# Substitutions in a minibinder against an AbiEii toxin

A tryptophan marks one end of the binding site on the target, the nucleotidyltransferase AbiEii toxin of a Flavobacteriales type IV toxin-antitoxin system. Nonpolar residues lie beside it, while lysines and an arginine cluster at the other end. All structures and binding outcomes here are computational predictions, and none comes from an assay.

Target sequence: MLSKSIEQLENDYWKDEIEFPSNLVINCHKYRKIPIKDLTIEQLRLLISQKIGIEYLTELAIKKLELNILAEGDLYEGDLLQAVLSLPTEFWNEKQTEFLTLQNLVEKNSELIKTELGEKKFDRINEKIKASAQQSTVVKNK

Starting 63-residue binder: MTPLEIITEGIKIVGLDIEPEPTLENLERVVEEFEKQGIGNSDADADEILARSERAFFILSMQ

Predicted structure:
Amino acid sequence: MLSKSIEQLENDYWKDEIEFPSNLVINCHKYRKIPIKDLTIEQLRLLISQKIGIEYLTELAIKKLELNILAEGDLYEGDLLQAVLSLPTEFWNEKQTEFLTLQNLVEKNSELIKTELGEKKFDRINEKIKASAQQSTVVKNK
Amino acid sequence: MTPLEIITEGIKIVGLDIEPEPTLENLERVVEEFEKQGIGNSDADADEILARSERAFFILSMQ
Repeated sequence: MLSKSIEQLENDYWKDEIEFPSNLVINCHKYRKIPIKDLTIEQLRLLISQKIGIEYLTELAIKKLELNILAEGDLYEGDLLQAVLSLPTEFWNEKQTEFLTLQNLVEKNSELIKTELGEKKFDRINEKIKASAQQSTVVKNK
Repeated sequence: MTPLEIITEGIKIVGLDIEPEPTLENLERVVEEFEKQGIGNSDADADEILARSERAFFILSMQ
């Protein structure tokens, strides 16, 4: 699995036609061909932020966050964490072990996050975690 | 968020006088104005706007 790319794991090969010369779309096409073990922080950030391959990438991203909660791709310090936190509640409902790991990581690193990113960003991070946990409970009752 | 929601809020934040149609052109205009004004008095707000813009670019580009 780790030696496979997202397009291989999904068995979904996107067409080569690129009519919209957006670097973002071009990069998503390219990164879907890279073995997931070889993806950089930025490549993980981009794919996850666009909800591409998240079933396979979320655990890998959390392992990167375990090493450095503030791991930075091309946008800003902590942009990988932001991408992971953007995943919808319905995804976390099926990945509760990973969600609890993420929640614990943010809690354990709270002083580092506050110091490096500020309390306002830390509060927003906690708001996202709380929202995903609360909506998860509501969705299950349905 | 949908591209329409992202563009509508972006237009309001940067003060553009355009209709909030969910198009690549309007999104590019919002991002250009955001970069020109250097909106970053709150780093948390800037990070969120950047992430939302990137999301909207992807969705609109895949249409």

The binder initially meets the target through helix 3, from Ala44 against target Lys121 to Met62 against target Trp14 and Val25. Each candidate adds one substitution to the baseline, the best design so far, and is compared with it.

## The binder loop and the nonpolar patch

From what the model says, D43W likely diminishes binding. Binder Asp43, in the loop before helix 3, only grazes target Lys121, and the tryptophan variant has no reliable placement. A bulky ring may suit this basic neighborhood less well than an acid does. Asp43 stays.

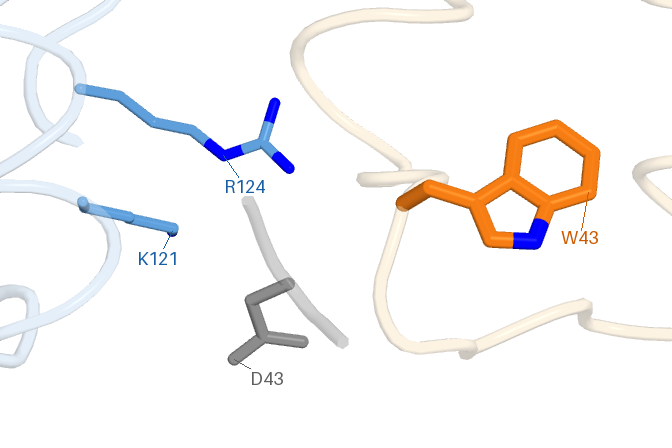
D43W overlaid on the baseline pose, with the old side chain gray, the new one orange, and target Lys121 and Arg124 blue. The close-ups each come from a single predicted structure, whose polar contacts are dashed; the text goes by what most predictions agree on, which may be fewer bonds.

The F58Y variant is predicted to bind less tightly than the baseline. Binder Phe58, on helix 3, nestles against target Leu24, Cys28, Gln50 and Ile52, whereas tyrosine leaves the pose uncertain. The added hydroxyl is probably costly to bury in this largely nonpolar patch, and it is not adopted.

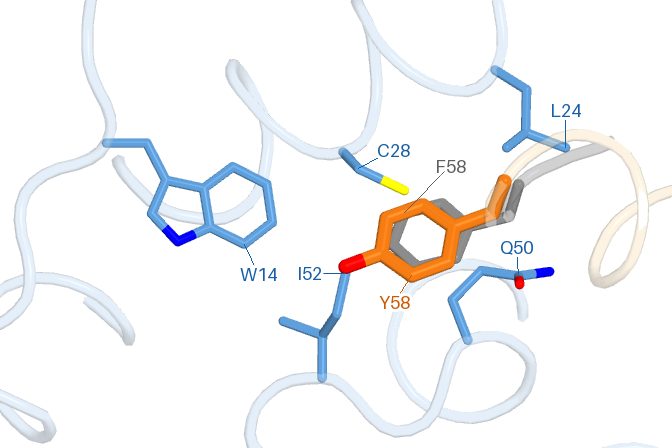
F58Y overlaid on the baseline pose, among target Trp14, Leu24, Cys28, Gln50 and Ile52.

With E28F, predicted binding is essentially unchanged. Neither side chain at this helix 2 position touches the target consistently. Binder Phe57 gains contact with target Ser22 and Leu24, but without evident benefit, so the baseline stands.

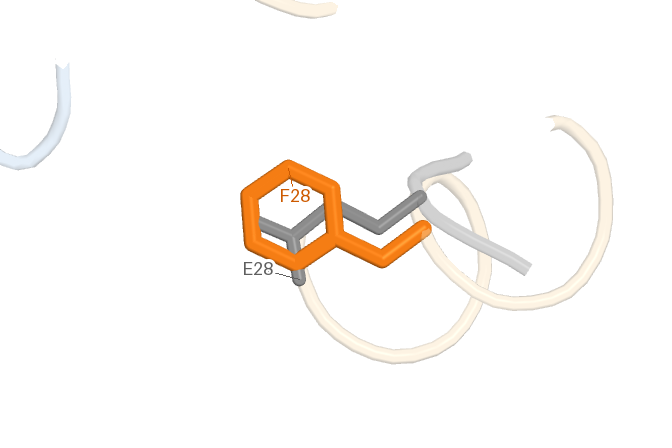
E28F, with no target residue near enough to draw.

Should F58L be adopted, the target is expected to be held more weakly. The model cannot place this candidate with confidence. Leucine preserves the nonpolar character of binder Phe58, so the patch around target Leu24 and Ile52 may also need the ring's size and flat shape. Phe58 is retained.

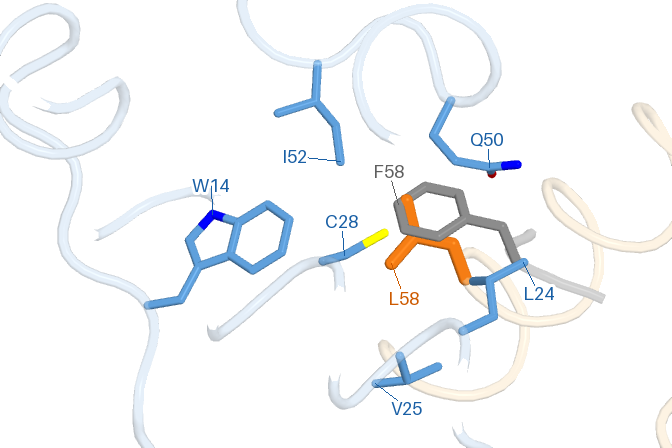
F58L among target Trp14, Leu24, Val25, Cys28, Gln50 and Ile52.

## Around target Leu75 and Ser22

The model suggests that L50F likely has no effect on binding. Binder Leu50, on helix 3, rests against target Leu75, while phenylalanine finds no lasting contact. That packing seems to contribute little in this setting, and the baseline keeps leucine.

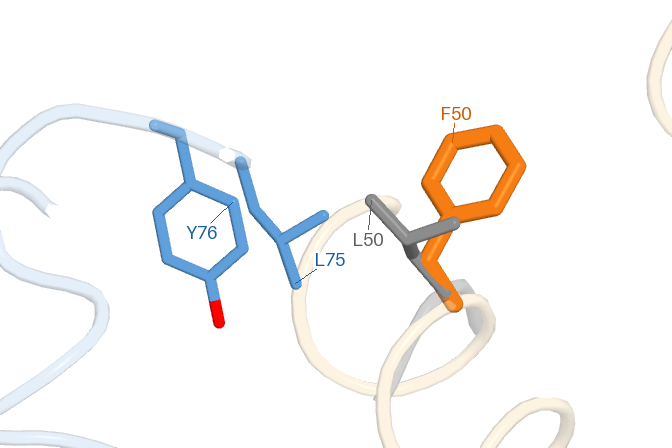
L50F beside target Leu75 and Tyr76.

The F57L variant is predicted to bind far more tightly and becomes the baseline. Binder Phe57, on helix 3, has no stable partner, but leucine settles against target Ser22 and Leu24. On the binder, Glu28 also engages target Ser22 and the Asn23 backbone, and Glu35 reaches target Leu75, although Glu54 loses its hydrogen bond to target Ser49. The smaller side chain may let the surrounding surfaces seat more closely.

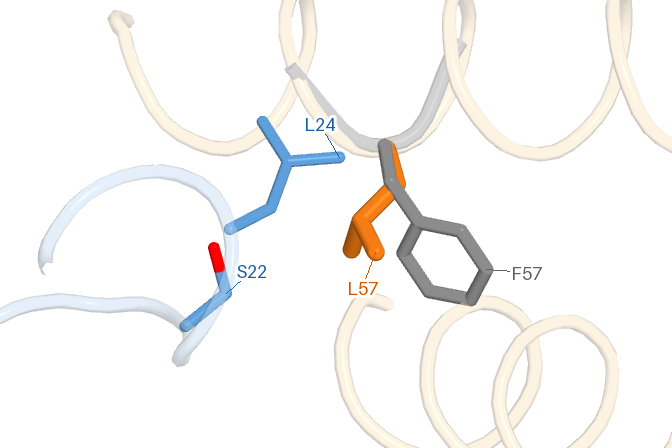
F57L beside target Ser22 and Leu24.

With E28F on this new baseline, predicted binding deteriorates. Binder Glu28 now touches target Ser22 and hydrogen-bonds to Asn23, and phenylalanine does neither. Binder contacts with target Leu75 and Tyr76 also lapse, as does the bond from Ser61 to target Ser22. The substitution presumably matters now because there are interactions to lose. Glu28 stays.

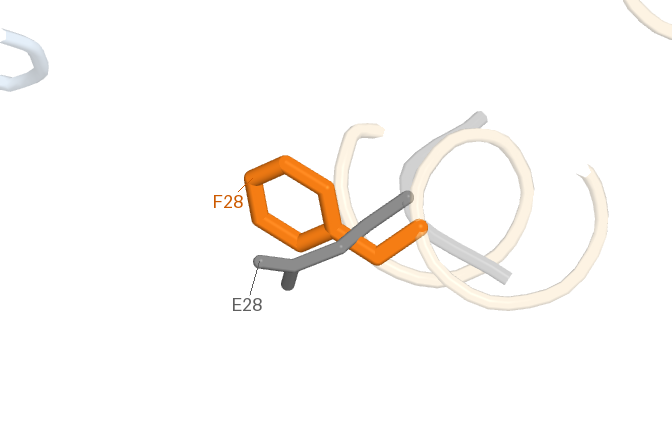
E28F with the earlier binder overlaid on the new pose and no target residue within drawing range.

Should L50F be adopted now, the target is expected to be held more tightly. Binder Leu50 contacts target Leu75 and Tyr76, while phenylalanine keeps only Leu75, and binder Asn41 gains contact with target Glu77. The local contacts do not explain the gain, but it appears to depend on Leu57, the only difference from the earlier L50F candidate. The baseline becomes L50F/F57L.

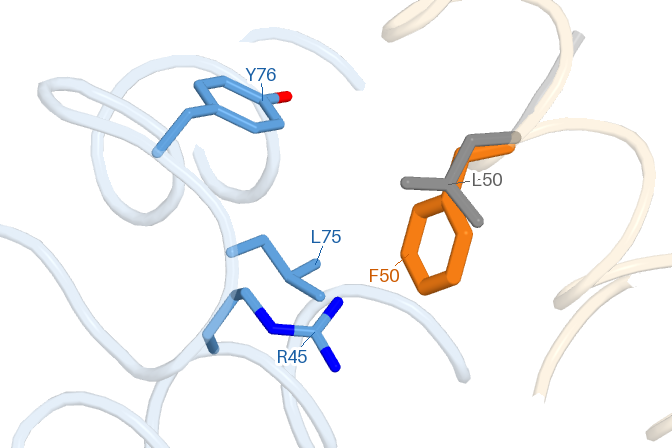
L50F near target Arg45, Leu75 and Tyr76.

## The polar center and the rim near target Pro21

According to the model, E54F likely diminishes binding sharply. Binder Glu54, on helix 3, forms a salt bridge with target Arg45, hydrogen-bonds to Gln50 and touches Leu24. Phenylalanine yields no dependable pose, probably because it leaves those polar partners unsatisfied. Glu54 is kept.

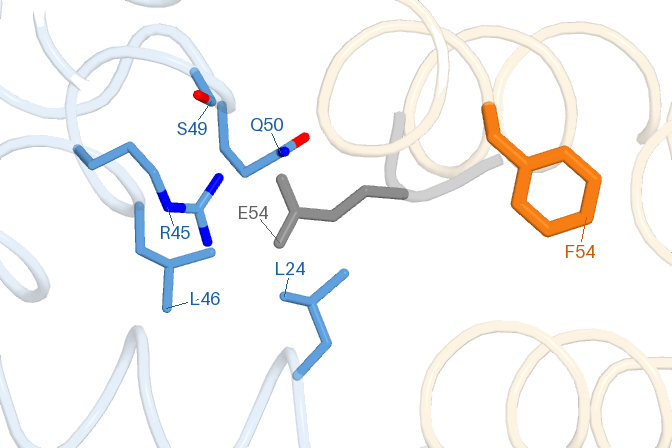
E54F overlaid on the baseline pose, among target Leu24, Arg45, Leu46, Ser49 and Gln50.

The E28R variant is computed to bind about as tightly as the baseline and is not carried forward. Arginine preserves the contact with target Ser22 but drops the bond to the Asn23 backbone. New contacts from binder Ser42 to target Leu117 and from binder Ser61 to target Val25 may compensate. A flexible polar side chain of either charge seems acceptable.

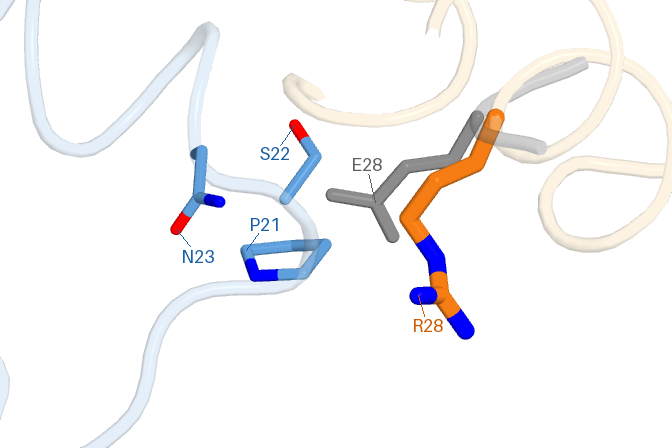
E28R beside target Pro21, Ser22 and Asn23.

With L57Q, modelled binding deteriorates greatly. Glutamine still touches target Leu24 but gives up Ser22. Binder Glu28 disengages from target Ser22 and Asn23, and binder Ile39 from target Tyr76. Together with the phenylalanine result, this suggests that position 57 needs a side chain both compact and nonpolar. Leu57 remains.

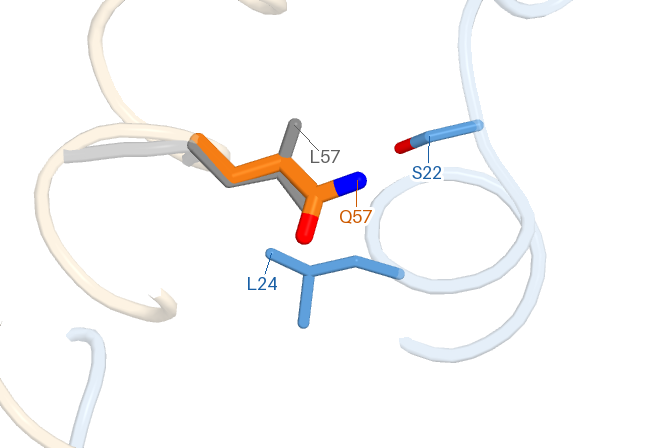
L57Q beside target Ser22 and Leu24.

Should S61I be adopted, the target is expected to be held far more weakly. Binder Ser61, late in helix 3, touches target Pro21 and hydrogen-bonds to Ser22. Isoleucine keeps Pro21 and adds Val25 but forfeits that bond, while binder Glu28 and Asn41 lose their bonds to target Asn23 and Glu77, respectively. Extra bulk apparently cannot replace a small hydroxyl here, so Ser61 stays.

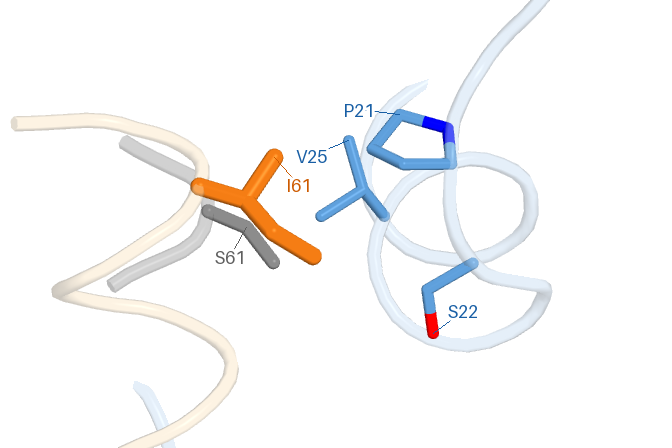
S61I near target Pro21, Ser22 and Val25.

From what the model says, R55W likely weakens binding severely. Binder Arg55, on helix 3, hydrogen-bonds to the side chain and backbone of target Gln50, despite the like charge of target Lys51 nearby. Tryptophan removes that repulsion but gives no convincing pose, suggesting that the bonds matter more or that the ring fits poorly. Arg55 is retained.

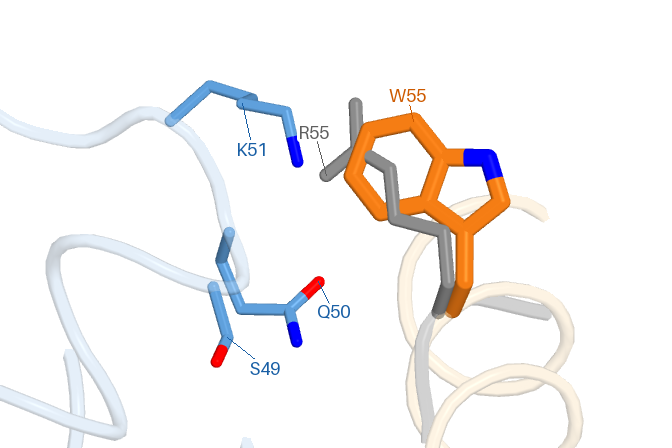
R55W overlaid on the baseline pose, beside target Ser49, Gln50 and Lys51.

## The binder loop and the basic cluster

The S42Y variant is predicted to bind about as tightly as the baseline, which stands. Binder Ser42, in the loop, only brushes target Leu117 and Lys121, and tyrosine makes no persistent contact. Binder Asn41 trades its contacts with target Glu77 for a bond to that residue's backbone, and binder Ile39 leaves target Tyr76. Position 42 appears peripheral.

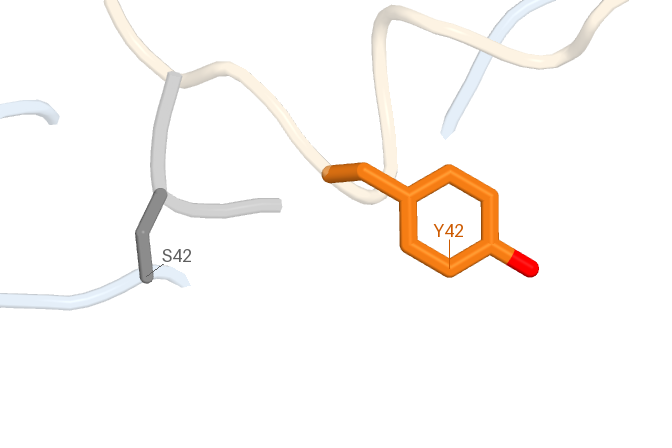
S42Y with the earlier binder overlaid on the new pose and no target residue close enough to show.

With D47K, predicted binding deteriorates steeply. Binder Asp47, early in helix 3, lies against target Tyr76 and forms a salt bridge with Lys121. The lysine variant cannot be placed reliably, plausibly because target Lys121 and Arg124 repel its positive charge. It is set aside.

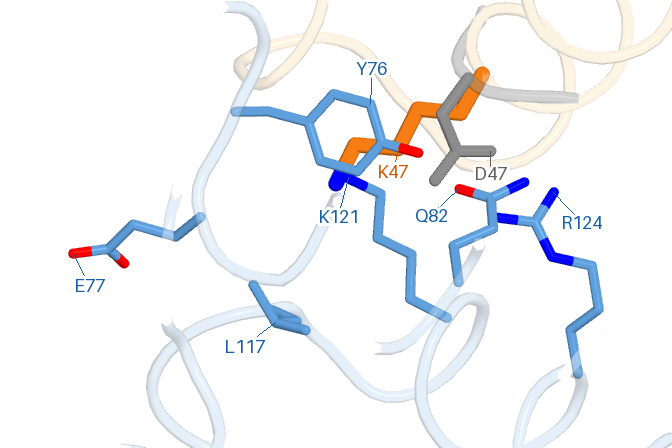
D47K overlaid on the baseline pose, near target Tyr76, Glu77, Gln82, Leu117, Lys121 and Arg124.

Should D47Q be adopted, the target is expected to be held more tightly. Glutamine keeps the packing against target Tyr76 and Lys121 and replaces the salt bridge with a hydrogen bond. Binder Asn41 and Ser42 gain bonds to the backbones of target Glu77 and Leu117, while Asn41 loses those to the Glu77 side chain and Lys121. A neutral acceptor seems sufficient, and its longer reach may help the loop settle. D47Q joins the baseline.

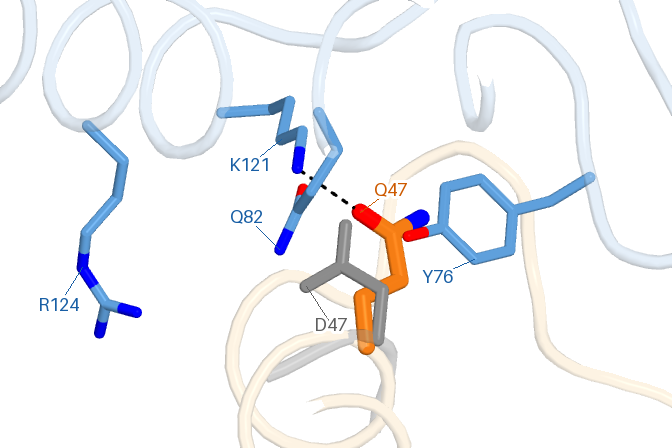
D47Q among target Tyr76, Gln82, Lys121 and Arg124.

The model indicates that N41P likely has no effect on binding. Binder Asn41 touches target Glu77 and bonds to its backbone, whereas proline only skims Glu77 and nearby target residues. A stiffer loop might offset the lost bond, though the contacts do not establish this. Asn41 stays.

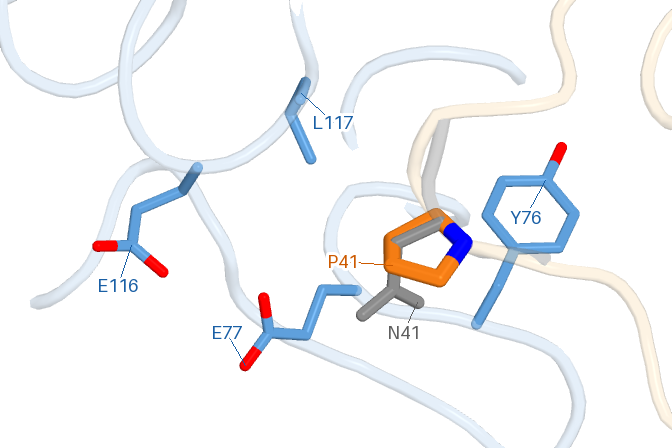
N41P near target Tyr76, Glu77, Glu116 and Leu117.

## The whole interface

The best design overall is D47Q/L50F/F57L, predicted to bind far more tightly than the starting binder.

Final sequence: MTPLEIITEGIKIVGLDIEPEPTLENLERVVEEFEKQGIGNSDADAQEIFARSERALFILSMQ

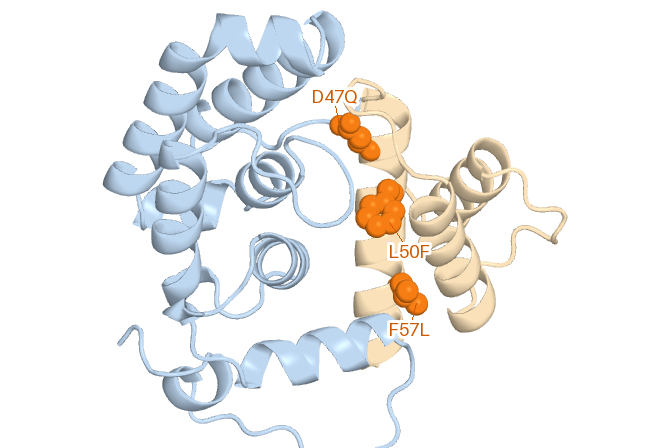
The final complex, with the target pale blue, the binder pale orange and the side chains changed by D47Q/L50F/F57L as orange spheres.

The predictions favor an interface carried by binder helix 3, with closely fitted nonpolar side chains: Leu57 against target Ser22 and Leu24, and Phe58 in the patch around target Cys28 and Ile52. Binder Phe50, against target Leu75, is favored once Leu57 is present.

They also favor specific polar partners on the binder: Glu54 for target Arg45, Arg55 for target Gln50, a small Ser61 for target Ser22 and a neutral Gln47 for target Lys121. Binder Asp45 and Glu48 pair with the target's basic cluster and Met62 covers target Trp14, although no candidate tests them.

Binder positions 41 and 42 tolerate the substitutions tried, and position 28 accepts either glutamate or arginine. The predictions disfavor positive charge at 47, glutamine or phenylalanine at 57, tyrosine or leucine at 58, isoleucine at 61, and aromatic rings in place of the charged side chains at 28, 43, 54 and 55.